# Reshaping a minibinder against an ATP-cone domain

We start with a 74-residue minibinder that lays two helices against a mostly helical face of its target, an ATP-cone domain protein from Methanococcales. Every structure and binding effect here is computed, and nothing has been measured.

Starting design: SPDREGDEELIRGAKALIADLGVMVDQYKAKLAAAKGADKAETLRQLNELIKSYNDLRVIRARLEKAYLARKAQ

Target: MDEVLAKVYITKSDGSREKFDFEIIKESLRNAGADEELVEEVIKRIENRIHDEITTQELKMMITTVLRRLNRDVAQKYIMNHS

The predicted pose of the binder on its target:
């Protein structure tokens, strides 16, 4: 899985590209108050939907939607951090 | 197919999240009315973030749902 995702880029709102990195997502989740079990579960649920040229907006929607199902308080903090 | 079922589940979840955000916006409006001093400024900031997220997510959900339906039609 990690090897496949090493070639994935995120398309930002200004059209620029950023290399996809699960560690950036994990740190964002920790900053929202997720413990490691929650971090791992979120990654598990989203990893099969990550694709090349995924937009920041789609990625945020996916992460927040999964978080809402698992821990609504963390989802709210994540939203406040990523507006 | 699995891709279509996954797309439908994601869109359904996004619609539920949007509904939750709508409720949170209403809750924070009430919290703002009761807030004082520094709490009022922070509550206003939080309310504005929730409103922005609510509006952005509605746009994103609509766009992605349209794209998923186009894939389903192929």
């Amino acid at each position: 899985m990690d090897e496949v995702l090493a070639k994935v880029y995120i398309t930002k709102s200004d059209g620029s590209r950023e290399k996809f990195d699960f560690e950036i997502i994990k740190e964002s989740l920790r900053n929202a108050g997720a413990d490691e079990e929650l971090v791992e579960e979120v990654i598990k649920r989203i990893e099969n939907r990550i694709h090349d040229e995924i937009t920041t907006q789609e990625l945020k929607m996916m992460i927040t939607t999964v978080l809402r199902r698992l821990n609504r308080d963390v989802a709210q903090k994540y939203i406040m951090n990523h507006s | 197919s699995p891709d279509r079922e996954g797309d439908e589940e994601l869109i359904r979840g996004a619609k539920a999240l949007i509904a939750d955000l709508g409720v949170m916006v209403d809750q924070y409006k009430a919290k703002l009315a009761a807030a004082k001093g520094a709490d009022k400024a922070e509550t206003l900031r939080q309310l504005n973030e929730l409103i922005k997220s609510y509006n952005d997510l509605r746009v994103i959900r609509a766009r992605l749902e349209k794209a998923y339906l186009a894939r389903k039609a192929q």

On the binder's first helix, L10, A14 and L17 cover the target's surface around M61 and T65, while acidic residues pair with target arginines. On the second, L57, I60 and L64 gather around the same M61, and Q46 and L50 meet target M80. We compare each mutant with the working design, the best so far. Substitutions always refer to the binder.

## 1. L10->E

L10 nestles among target R49, M61, M62 and T65. Glutamate here is predicted to be deleterious, so leucine stays. The new side chain finds no stable contact, probably because a carboxylate prefers water to a pair of methionines.

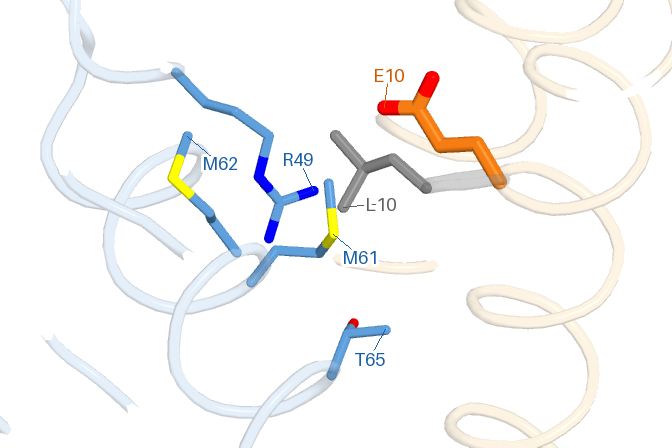
L10->E, with the old side chain gray, the new one orange, and target R49, M61, M62 and T65 blue. In every panel, a dashed line is a polar contact in that particular model; the text follows the consensus of the predictions, so the two can differ.

## 2. L17->D

Two turns along, L17 rests against target T64 and R68. With aspartate, the predicted effect is strongly negative, and we keep leucine. The mutant cannot be placed confidently on the target. Leucine's nonpolar bulk seems to matter more than a possible charge pair with the arginine.

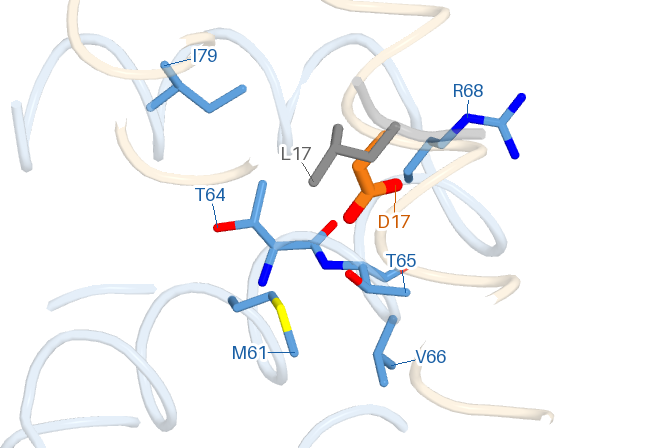
L17->D laid onto the earlier design's pose, near target T64, T65 and R68.

## 3. I60->V

On the second helix, I60 touches target Q57 and M61. Trimming it to valine is predicted to be beneficial, and V60 enters the working design. Valine keeps both contacts and adds target E58; being one carbon smaller may let it settle more closely.

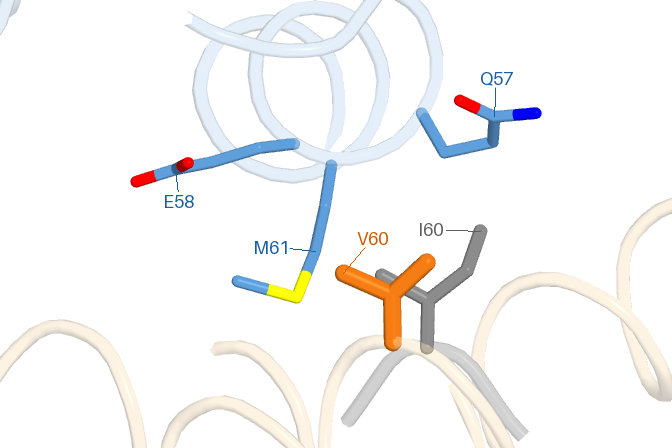
I60->V beside target Q57, E58 and M61.

## 4. E49->M

E49 lies against the target's terminal residues, H82 and S83. Methionine is predicted to be neutral and is not adopted. It contacts target M80 and S83, with a backbone hydrogen bond to the latter, while binder Y28 loses its hydrogen bond to target Q76. Gains and losses may cancel.

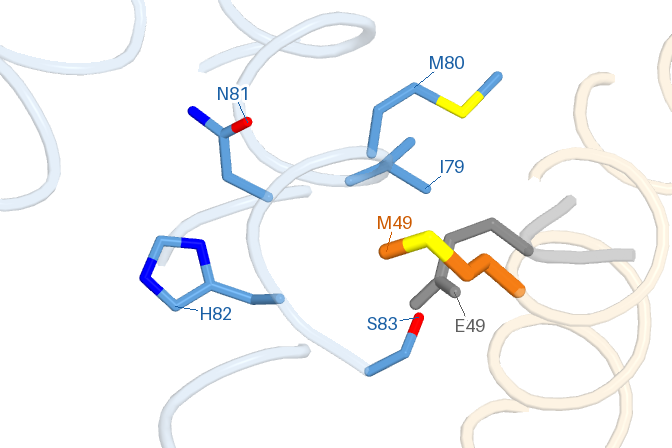
E49->M with target M80, H82 and S83.

## 5. L64->S

Binder L64 leans on target E58 and M61. Swapping in serine is predicted to be neutral, leaving the working design unchanged. Serine only grazes M61, which suggests that leucine's packing here is dispensable.

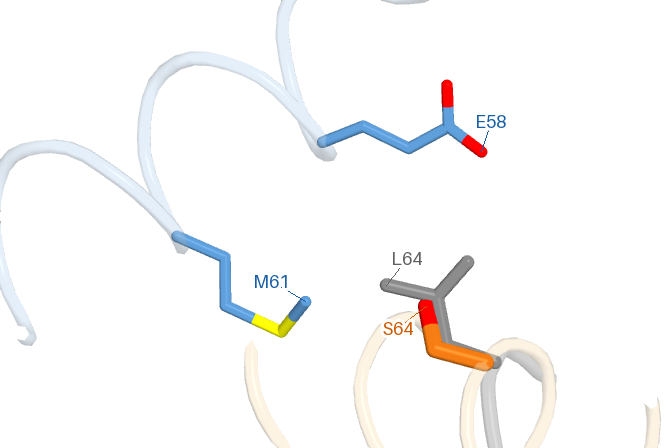
L64->S opposite target E58 and M61.

## 6. E49->I

We return to E49, still beside target H82 and S83, and try isoleucine. The predicted effect is positive, so we carry I49 forward. It retains target S83 and reaches I79 and M80, both hydrophobic. Since methionine gave no gain, hydrophobicity alone seems insufficient; the stiffer, branched shape may fit this patch better.

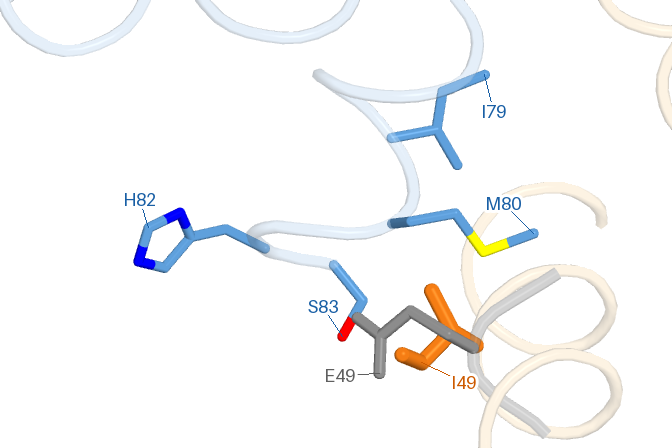
E49->I with target I79, M80, H82 and S83.

## 7. V60->K

Now lysine replaces V60, which contacts target Q57, E58 and M61. The substitution is predicted to be strongly deleterious, and valine remains. Lysine touches the same residues without forming a salt bridge to E58, while binder L10, A14 and L64 each lose some packing. Its long side chain may nudge the helices out of position.

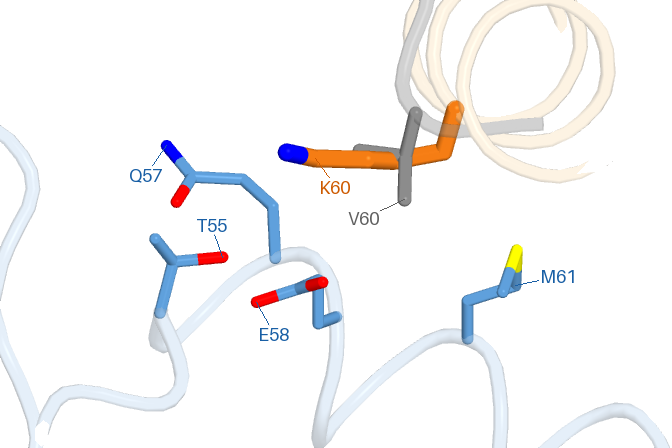
V60->K facing target Q57, E58 and M61.

## 8. A14->I

Little A14 sits against target M61. When we enlarge it to isoleucine, the predicted effect is strongly negative, so alanine stays. Isoleucine still touches M61, but binder L10 loses target M62 and T65. The extra bulk probably props the surfaces apart, reminding us to watch a substitution's neighbors.

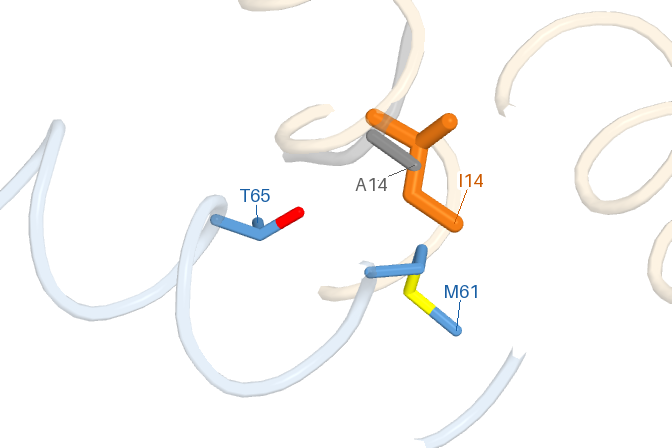
A14->I near target M61 and T65.

## 9. L10->M

Back at L10, among target R49, M61, M62 and T65, we try methionine. This mutant is predicted to be neutral, and we retain leucine. Methionine holds all those partners except M61, so a flexible hydrophobic chain can apparently do much the same job.

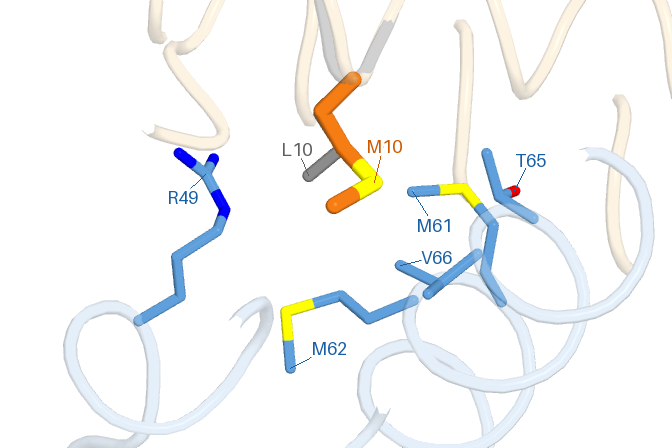
L10->M among target R49, M61, M62 and T65.

## 10. V60->E

What about an acid in place of V60, next to target Q57, E58 and M61? Glutamate is predicted to be neutral, so valine stays. It preserves that packing despite bringing a negative charge close to E58. The contacts do not explain why it fares so much better than lysine.

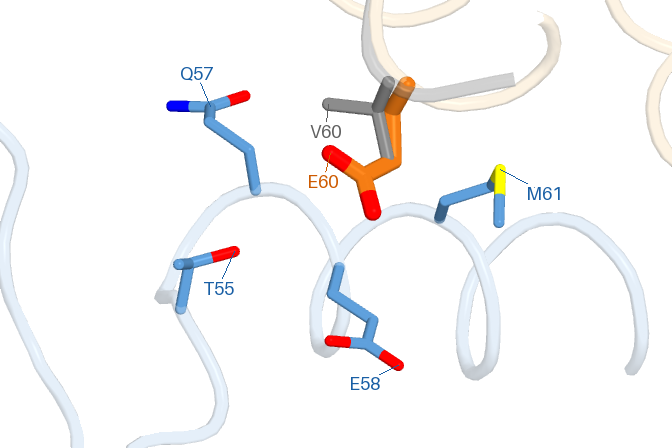
V60->E beside target Q57, E58 and M61.

## 11. A16->L

A16 just brushes target R68. Growing it to leucine is predicted to be neutral, and we leave it as alanine. Leucine does lie against the arginine, but the contact may be too peripheral to count for much.

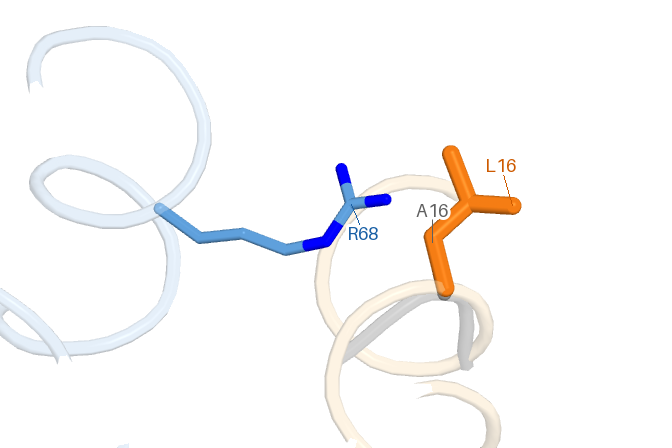
A16->L next to target R68.

## 12. L64->K

Next, lysine takes the place of binder L64, against target E58 and M61. The predicted effect is neutral, and leucine stays. Lysine gives up M61 and forms a salt bridge with E58. As serine was also tolerated, this position appears to have little preference.

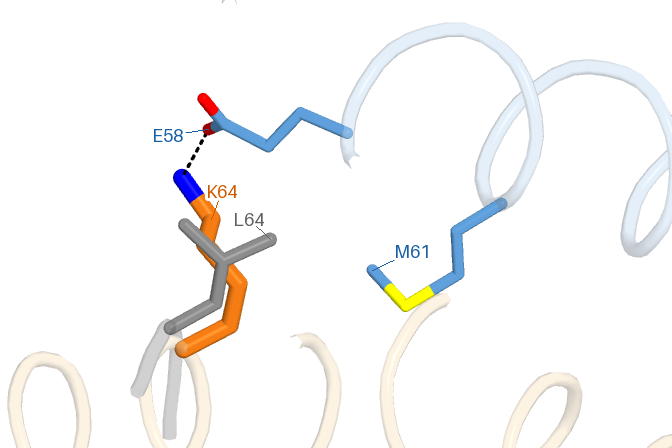
L64->K with target E58 and M61.

## 13. M24->G

M24 touches target Q76, and glycine removes its side chain entirely. The mutant is predicted to be neutral and is not carried forward. That contact disappears, as does the hydrogen bond from binder Y28 to Q76, suggesting that this end of the first helix contributes little.

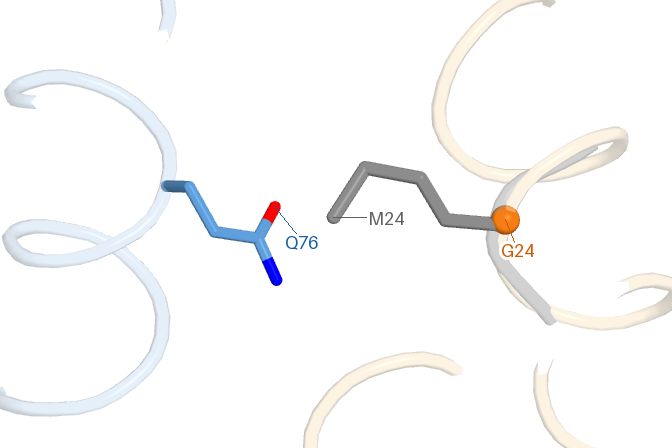
M24->G near target Q76.

## 14. L10->I

We exchange L10 for its isomer, in the site formed by target R49, M61, M62 and T65. The predicted effect is negative, so we keep leucine. Isoleucine only skims R49, M61 and T65. It branches closer to the backbone, which probably stops it filling the space that leucine and methionine reach.

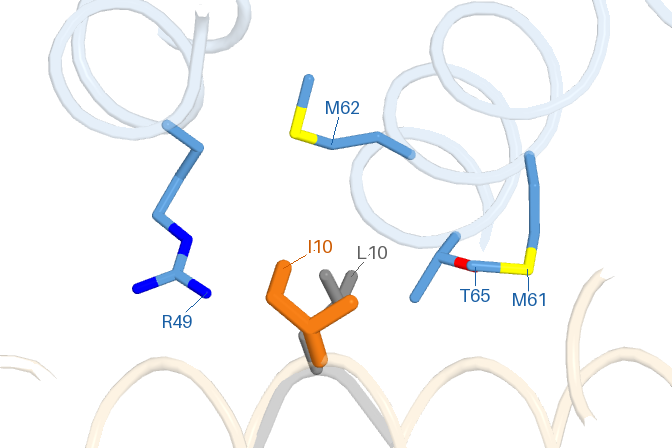
L10->I facing target R49, M61, M62 and T65.

## 15. L10->D

Aspartate now replaces L10, amid the same target arginine, methionines and threonine. It is predicted to be strongly deleterious, and leucine remains. Aspartate forms a salt bridge with target R49, but the packing vanishes, and binder G6 and D7 lose their polar links to that arginine. It seems to trade one charge pair for another while sacrificing hydrophobic contact.

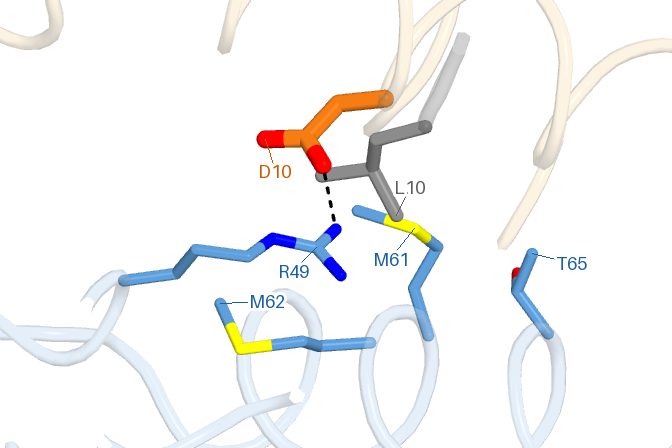
L10->D with target R49, M61, M62 and T65.

## 16. L57->F

Binder L57 rests on target M61. Phenylalanine is predicted to be beneficial, and F57 joins the working design. It spans target K60 and M61, plausibly because a broad ring can cover both the methionine and the lysine's hydrocarbon stem.

The neighbors adjust too. Binder L17 gains target T65 and binder D56 gains target Q57, while binder L10 and L64 release M61, and binder D20 loses its packing against target R68. The benefit may reflect this whole rearrangement.

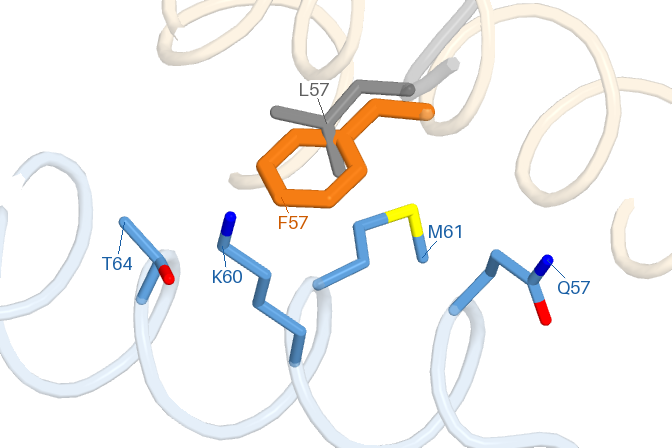
L57->F against target Q57, K60, M61 and T64.

## 17. D56->E

D56 now touches target Q57. Lengthening it to glutamate is predicted to be neutral, so aspartate stays. The charge and partner are unchanged, which likely explains the tie, even though binder K52 gains a hydrogen bond to the backbone of target S83.

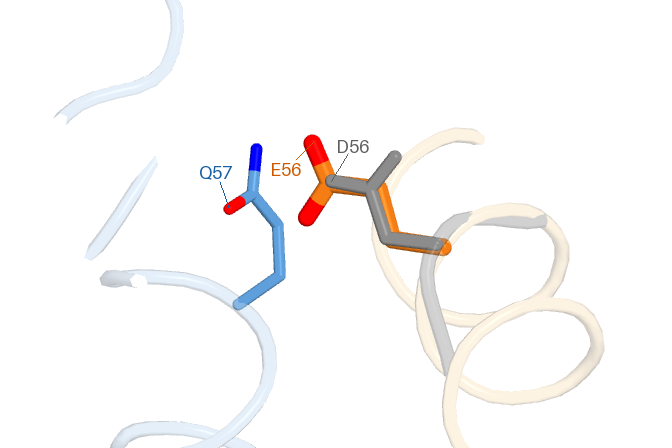
D56->E beside target Q57.

## 18. A16->L

With F57 in the binder, we revisit leucine at A16, which still hardly meets target R68. Again the predicted effect is neutral, and alanine remains. Both the leucine and binder D20 gain packing against R68, so covering more of this arginine apparently adds little.

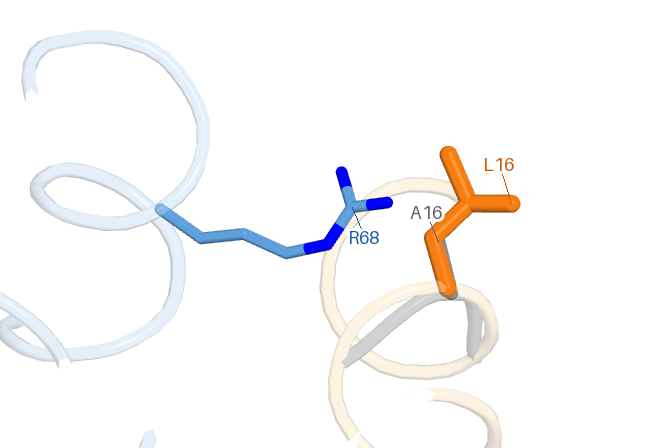
A16->L alongside target R68.

## 19. Q46->L

Q46 lies against target M80. Leucine is predicted to be neutral, and we keep glutamine. The M80 contact persists, and binder L21 picks up target I79. Either side chain probably offers the methionine enough surface.

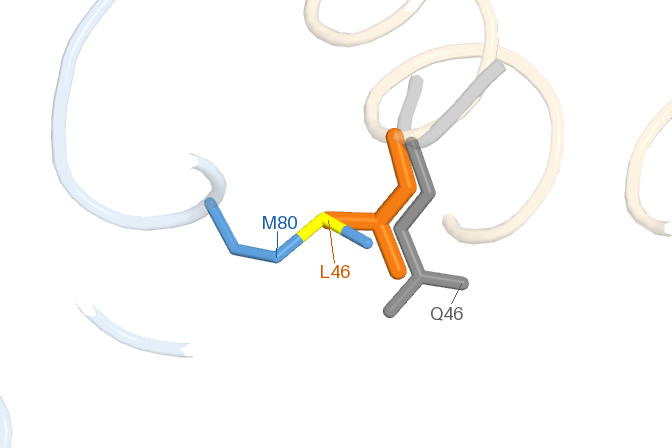
Q46->L next to target M80.

## What this target wants

The best design combines I60->V, E49->I and L57->F, and their joint predicted effect is strongly positive relative to the start.

Final design: SPDREGDEELIRGAKALIADLGVMVDQYKAKLAAAKGADKAETLRQLNILIKSYNDFRVVRARLEKAYLARKAQ

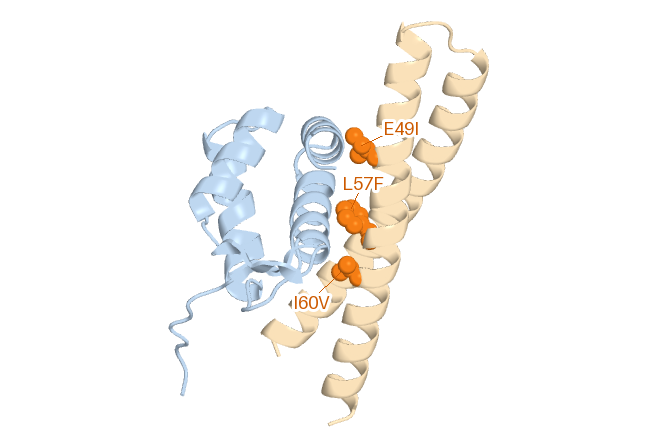
The final complex, with the target pale blue, the binder pale orange, and side chains that differ from the start as orange spheres.

The predictions favor closely fitted hydrophobic side chains over two target patches, one around M61, M62 and T65, the other at I79 and M80. On the binder's first helix, that means leucine or methionine at 10, a small alanine at 14 and leucine at 17. Binder D7 and D20 flank these with salt bridges to target arginines, though neither is tested here. On the second helix, the preferences are branched isoleucine at 49, aromatic phenylalanine at 57 and compact valine at 60.

Binder positions 16, 24, 46, 56 and 64 tolerate the substitutions tried. The predictions disfavor acids at 10, aspartate at 17, isoleucine at 10 or 14, and lysine at 60. This target appears to reward a side chain that fills its own space without unseating the first helix.